The target is a bacterial LXG domain-containing protein, or possibly a single domain of it, and the binder is a 68-residue minibinder.

Target sequence: MADLNSKLQQVKEGESFLEKMARIIPGYNGYVDRDNSREIDTILRNELARKLDENKVRTKNVVLNLSKHGKLFETDGVDKLEKKIDNATAKLRSASRGYSGAFDVSKVKEDKLNQLYSFDAMLFDTINEISATFELMENNSAANTDINETQQKAGKQLDDMLHKFDERENFLRNI

Starting binder: AEETRRIILFSLKQIGDGFEKLTQAVEDGNVDDAKRYADQSPKLVKTVFRLIRIWDEQLAEEAAAANN

Computed backbone of the complex, before any changes:
């Protein structure tokens, strides 16, 4: 609930979202014209997919740790998470083909452009939260402690991220 | 890669123990135990296949590093 109010405040301060994204994603310089708008979208999507993909190393380590401790029945859920990562990264890398891709930035109101920056920042924050959950799951598996909570959380976070991405895609389609 | 190989061997021992338990349950006429152990077997084999794939990937990584 408070998350929506926080996001609205960040939209009102659109330069802050752009500065944040430009600082953390190489080449993300902001939406300035039609040609570059597709380039920035591609940079964002590829970086989100790249960071998400990094968690596959963590899933492999979880399987090894579970197996080392004799927990051979508990790997199926981790394998399902890995498949979710594959599906999500494929969707992130290829989704720009489903709409015009480029938009005329000069015809977009500043408040709409600031909303786009807030979507991009929100997706990046969600990807970081997913990475933190996978890291915790790996640490718990190495310590031979229960991974069920982190496994369920990671799955929910992946579903939530894809929902947020679909909302961004719909926003772009109507921009 | 050598630790993964040891984990695979450890896991195969667990599968063998599971089949011994399944056999005993059938000999004892304990249908509930037989169902439980039989239901576990595909999950165990699936994990071993995953471990072998991880081992294969580790060996490929080691080979690539040795060529640099």
């Amino acid at each position: 609930m408070a998350d929506l109010n926080s996001k609205l405040q960040q939209v009102k301060e659109g330069e802050s979202f752009l500065e944040k994204m430009a600082r953390i994603i190489p080449g993300y310089n902001g939406y300035v014209d039609r040609d570059n708008s597709r380039e920035i979208d591609t940079i964002l999507r590829n970086e989100l997919a790249r960071k998400l993909d990094e968690n596959k190393v963590r899933t492999k380590n979880v399987v090894l740790n579970l197996s080392k401790h004799g927990k051979l029945f508990e790997t199926d859920g981790v394998d399902k998470l890995e498949k979710k990562i594959d599906n999500a990264t494929a969707k992130l890398r290829s989704a720009s083909r489903g709409y015009s891709g480029a938009f005329d930035v000069s015809k977009v109101k500043e408040d709409k452009l600031n909303q786009l920056y807030s979507f991009d920042a929100m997706l990046f924050d969600t990807i970081n939260e997913i990475s933190a959950t996978f890291e915790l799951m790996e640490n718990n598996s190495a310590a031979n402690t229960d991974i069920n909570e982190t496994q369920q959380k990671a799955g929910k976070q992946l579903d939530d991220m894809l929902h947020k991405f679909d909302e961004r895609e719909n926003f772009l389609r109507n921009i | 890669a050598e630790e993964t190989r040891r984990i695979i061997l450890f896991s195969l021992k667990q599968i063998g123990d599971g089949f011994e338990k399944l056999t005993q349950a059938v000999e004892d006429g304990n249908v509930d135990d037989a169902k439980r152990y039989a239901d576990q077997s595909p999950k165990l084999v699936k994990t071993v296949f995953r471990l072998i794939r991880i081992w294969d990937e580790q060996l490929a990584e080691e080979a690539a590093a040795a060529n640099n």

The site runs from helical target residues K60, V63, L64, S67 and K68, through a loop carrying G70, L72 and F73, to helical T75, D76, D79 and K83. It offers hydrophobic side chains flanked by charges, and the binder meets it with two helices. All structures here are predictions, and every effect on binding is computed from their interfaces rather than measured.

## Candidate 1

I7L/Q40S/L44V is predicted to diminish binding, so the starting binder remains the parent sequence. Binder L7 still lies against target S67 and K68, while the smaller S40 and V44 still reach target F73. The visible losses are elsewhere: binder T4 leaves target L64, and binder Q14 loses its hydrogen bond to the target's G70 backbone. The helices may settle differently, but no single replacement can be blamed.

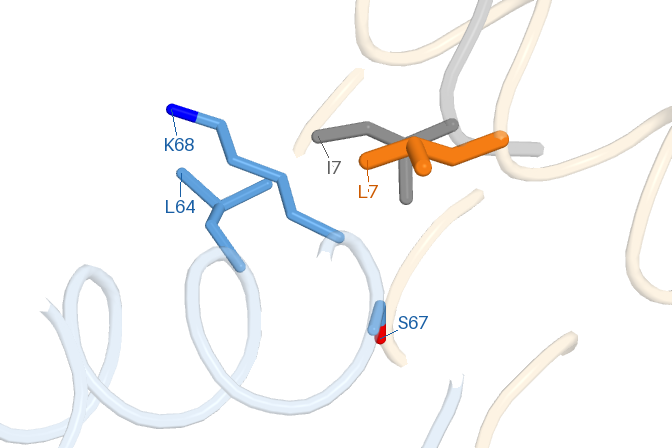
I7L beside target L64, S67 and K68, with the old side chain in gray, the new one in orange and target residues in blue. Throughout, dashed lines are the polar contacts of just the one model drawn; the text follows the consensus of the predictions, so the two can differ.

## Candidate 2

R50L, on the second helix, is predicted to boost binding and enters the parent sequence. The arginine forms salt bridges with target D79 and E82, whereas leucine rests against T75 and D79. Meanwhile binder R53 picks up a salt bridge to D79. The likely benefit is that the design gains nonpolar packing while a neighbor keeps that acid paired.

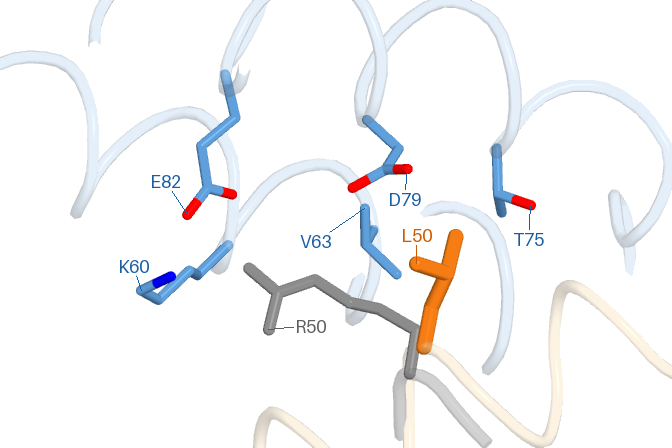
R50L with target K60, V63, T75, D79 and E82.

## Candidate 3

With E3W/F10T/L51H, predicted binding diminishes sharply, and the candidate is dropped. In the parent sequence, binder E3 grazes target K68, F10 skims S67 through G70, and L51 sits against S67. The variant cannot be placed reliably, so its contacts are unknown. Putting polar histidine into the middle of the interface is a plausible cost, as is losing an acid near K68.

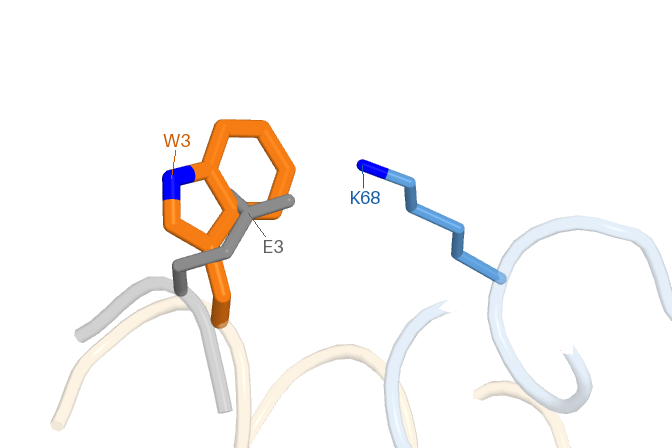
E3W near target K68, with the variant laid onto the earlier design's pose.

## Candidate 4

Q14E/L50D is predicted to diminish binding greatly and is not kept. Binder Q14 had lain against target L72, and L50 against T75 and D79; now no convincing binding mode emerges. Both replacements add negative charge where it seems unwelcome, one beside a hydrophobic side chain and the other beside an aspartate that should repel it.

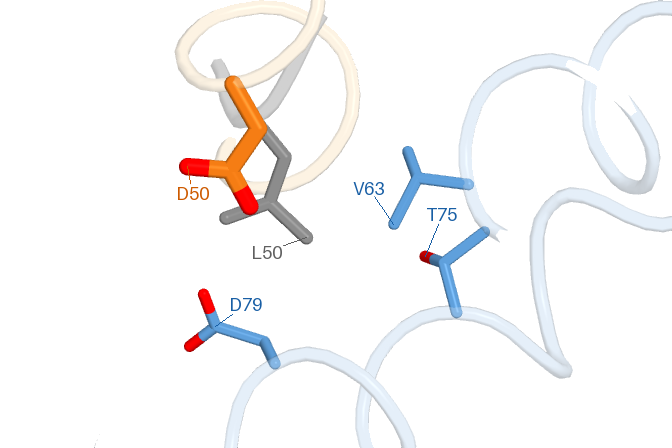
L50D with target V63, T75 and D79.

## Candidate 5

A predicted boost in binding comes with S11A/G18T/L44G, and all three replacements join the parent sequence. Alanine keeps the contact that binder S11 made with target L72, without a hydroxyl to bury. Binder T18 just reaches target F73, while G44 only grazes L72 and F73, which the leucine had packed against. Binder K46 also loses its packing with target D76, and L50 with T75. Lighter contact is no obvious explanation for a gain, though less bulk might let the target loop sit more comfortably.

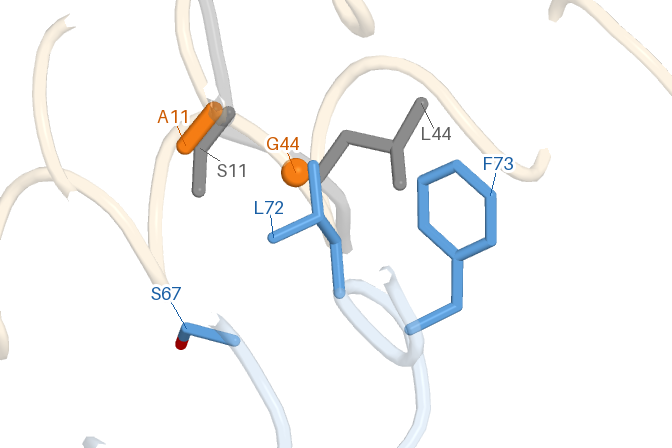
L44G and S11A with target S67, L72 and F73.

## Candidate 6

I7L/A11G/E57V diminishes predicted binding, leaving the parent sequence unchanged. Binder L7 adds target L64 to its contacts and L50 reaches V63, but L51 lets go of L64. Without its methyl group, binder position 11 scarcely meets target L72, and V57 has nothing to offer in place of the glutamate's salt bridge to K60. These losses probably outweigh the new packing, and glycine may also loosen the first helix.

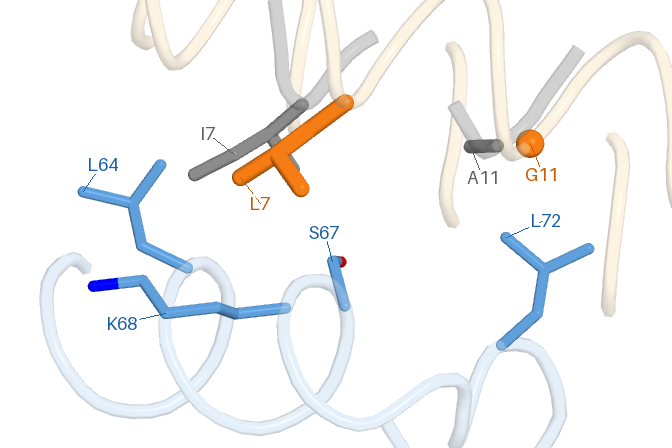
I7L and A11G with target L64, S67, K68 and L72.

## Candidate 7

For E3V/I54L, the prediction is greatly diminished binding, and neither replacement is retained. Binder E3 had only a glancing contact with target K68, and valine has no consistent one. Binder I54 spans target K60, V63 and L64, but leucine misses V63, which L50 touches instead. Isoleucine's branching near the backbone may suit this patch, though such modest contact changes do not fully explain so large a drop.

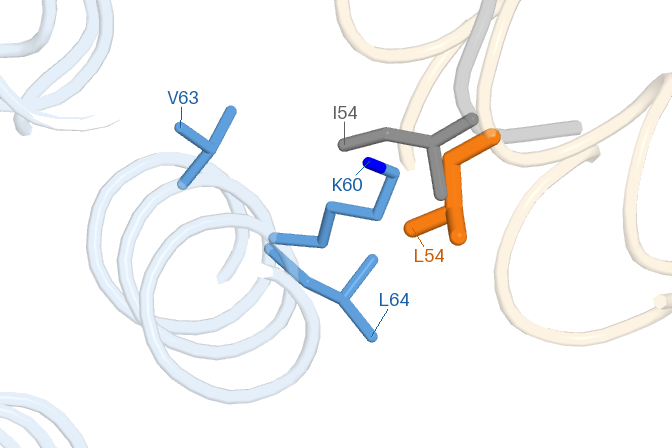
I54L with target K60, V63 and L64.

## Candidate 8

L50R/A66D is predicted to diminish binding and is set aside. Binder position 66 has no lasting target contact with either residue. The restored R50 leans on target V63 and pairs with E82, but gives up leucine's packing on D79, and binder R53 loses its salt bridge to that residue. This agrees with candidate 2 in favoring leucine, although an indirect effect of A66D cannot be excluded.

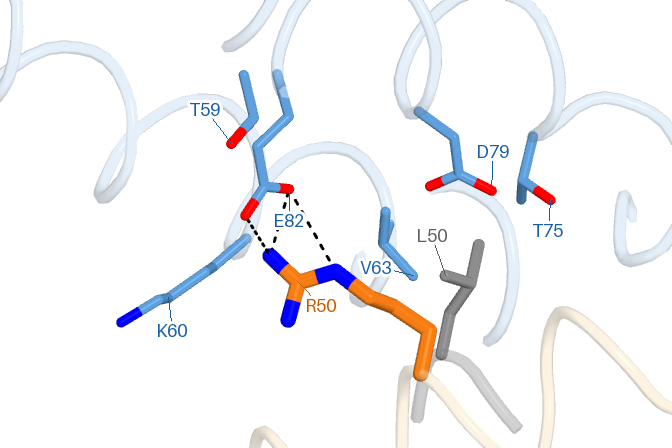
L50R with target T59, K60, V63, T75, D79 and E82.

## Candidate 9

Predicted binding is much diminished by A11I/Q40L/T47F, so the parent sequence stands. The variant finds no dependable position on the target. Beforehand, binder A11 contacts target L72 and Q40 contacts F73, while T47 packs against L72 and T75 and hydrogen bonds to both the L72 backbone and T75. Phenylalanine's side chain cannot make those bonds, and together with the larger I11 it could crowd L72.

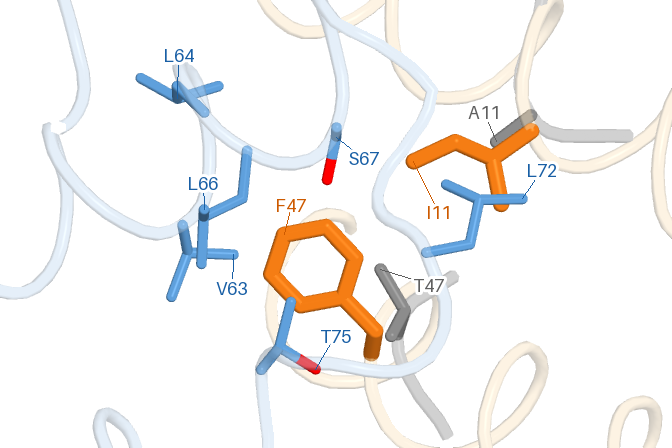
T47F and A11I with target V63, L64, L66, S67, L72 and T75, the variant laid onto the earlier design's pose.

## Candidate 10

Q14L/V45P/F49K is predicted to diminish binding severely and goes no further. Binder L14 keeps the glutamine's contact with target L72 and adds G70, which looks harmless. Binder positions 45 and 49 make no regular target contact before or after. The trouble may therefore be internal: proline lacks the backbone NH that the second helix needs, and lysine may remove hydrophobic support from the fold.

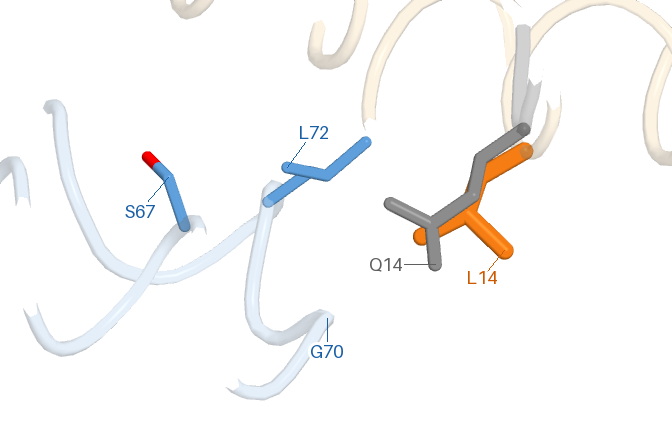
Q14L with target S67, G70 and L72.

## Candidate 11

Q14I/E20R boosts predicted binding, and both replacements are carried forward. Where binder Q14 packed only against target L72, isoleucine covers G70 as well, a sensible match between a nonpolar side chain and this part of the loop. Binder position 20 stays off the interface as either residue. I14 is thus the likelier contributor, but the charge reversal is not tested separately.

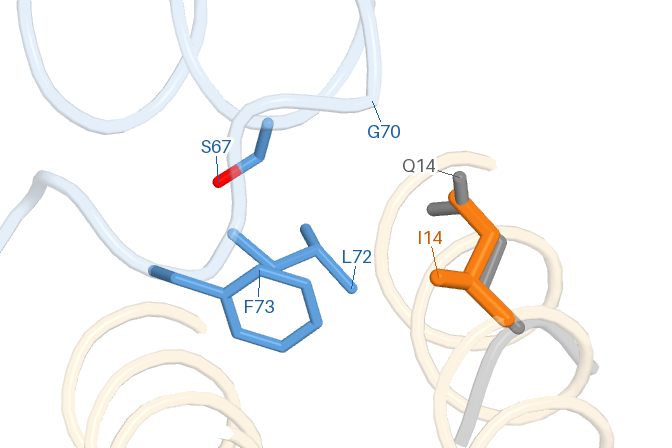
Q14I with target S67, G70, L72 and F73.

## Candidate 12

E3D/F10V/A11K brings a steep fall in predicted binding and is discarded. In this parent sequence, binder E3 forms a salt bridge with target K68, F10 brushes S67, K68 and G70, and A11 sits against L72. The variant's placement is too uncertain to read contacts from. A long, charged lysine seems a poor fit for alanine's space beside L72, though the shorter residues at 3 and 10 may contribute.

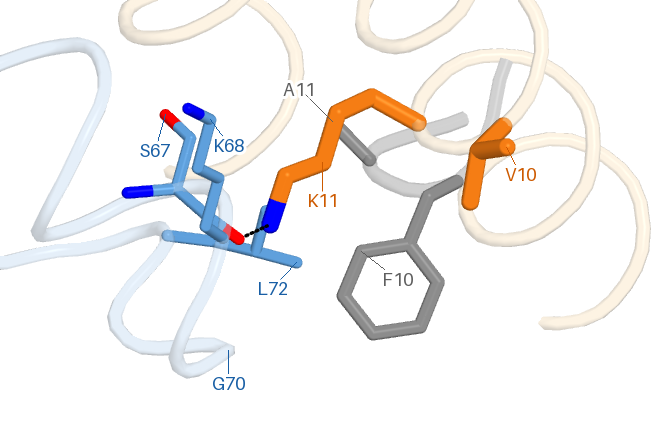
A11K and F10V with target S67, K68, G70 and L72.

## Candidate 13

Binding is predicted to diminish with I14F/G44V/L51V, which is not adopted. Binder F14 keeps target L72 but loses G70. Binder V44 packs more fully against L72 and F73 than glycine does, while F10 gains L72 and K46 packs on D76. At the other end, binder V51 only skims the L64 and S67 surface that leucine covered, and T4 leaves target L64. Extra contact around the loop apparently fails to compensate for poorer packing along the target helix.

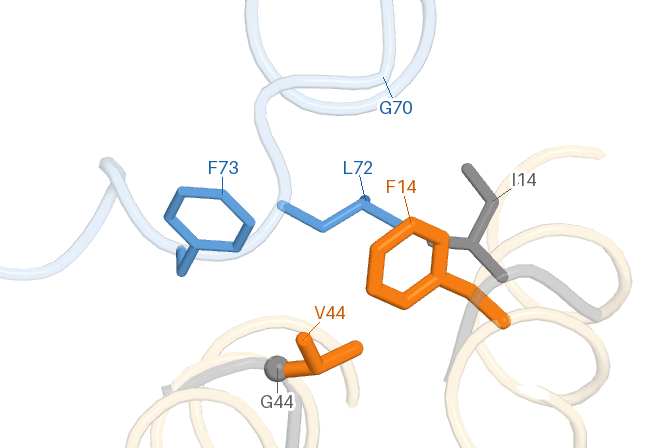
I14F and G44V with target G70, L72 and F73.

## Candidate 14

K43S/E57Q also diminishes predicted binding, and the parent sequence is retained. Binder S43 still touches target F73, though serine has much less surface to offer the ring than lysine. Binder Q57 stays against target K60 but cannot form the salt bridge. As glutamine is close to glutamate in shape, this suggests that the charge matters, with K43S an alternative explanation.

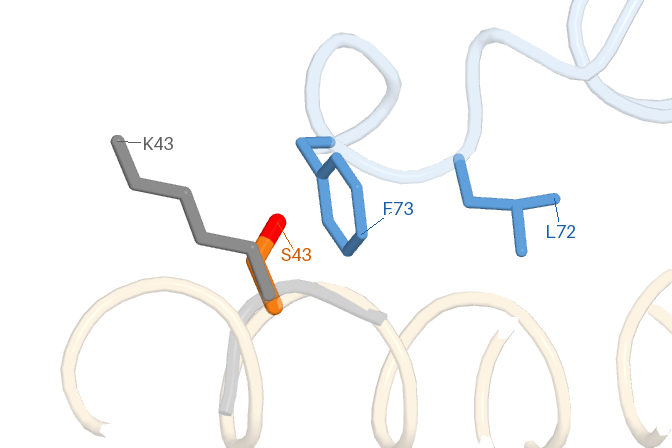
K43S with target L72 and F73.

## Candidate 15

E3D/K46H/L51I leaves predicted binding essentially unchanged and is not carried forward. The shorter binder D3 loses the salt bridge to target K68. Binder H46 trades lysine's salt bridges with target D76 and D79 for a hydrogen bond to D79, but also removes a like charge near K83. Binder I51 keeps target S67 and, along with T4, loses L64, which binder I7 now contacts. Relieved repulsion and redistributed packing may offset the losses.

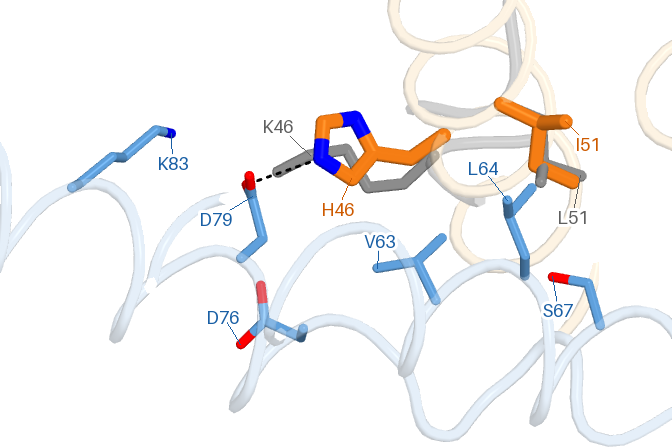
L51I and K46H with target V63, L64, S67, D76, D79 and K83.

## The resulting design

The best design is candidate 11, which carries S11A/Q14I/G18T/E20R/L44G/R50L. It is predicted to bind far better than the starting binder, and its interface is modelled with confidence.

Final binder: AEETRRIILFALKIIGDTFRKLTQAVEDGNVDDAKRYADQSPKGVKTVFLLIRIWDEQLAEEAAAANN

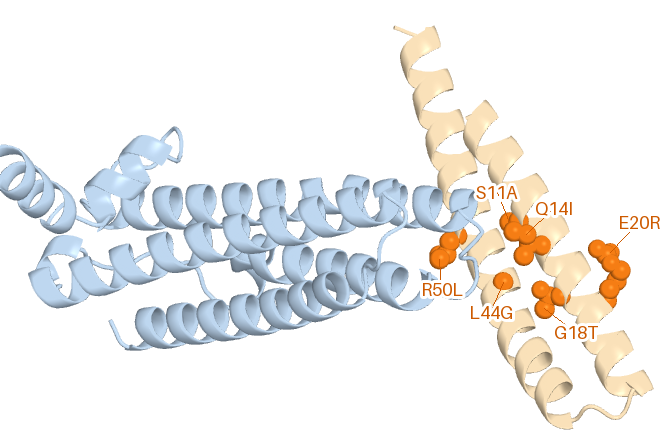
The whole final complex, with the target in pale blue, the binder in pale orange and side chains that differ from the start as orange spheres.

## What this target wants

Around target L72 and F73, the predictions favor a close fit with limited bulk: alanine at binder position 11, isoleucine at 14 and glycine at 44, with Q40 and K43 against the aromatic ring. Binder T47 supplies both packing and hydrogen bonds. Along the target's K60 to K68 helix, they favor aliphatic packing from binder I7, L51 and I54, helped by T4.

At the edges, the models favor an acid at binder position 57 for target K60, and leucine at 50 beside target D79. The salt bridges from binder E3 and K46 appear more negotiable.

The predictions discourage charge at binder positions 11, 14 and 50, large side chains at 11 and 47, histidine or valine at 51, and proline within the second helix. Only R50L was tested alone, so the remaining preferences are inferences from combined replacements.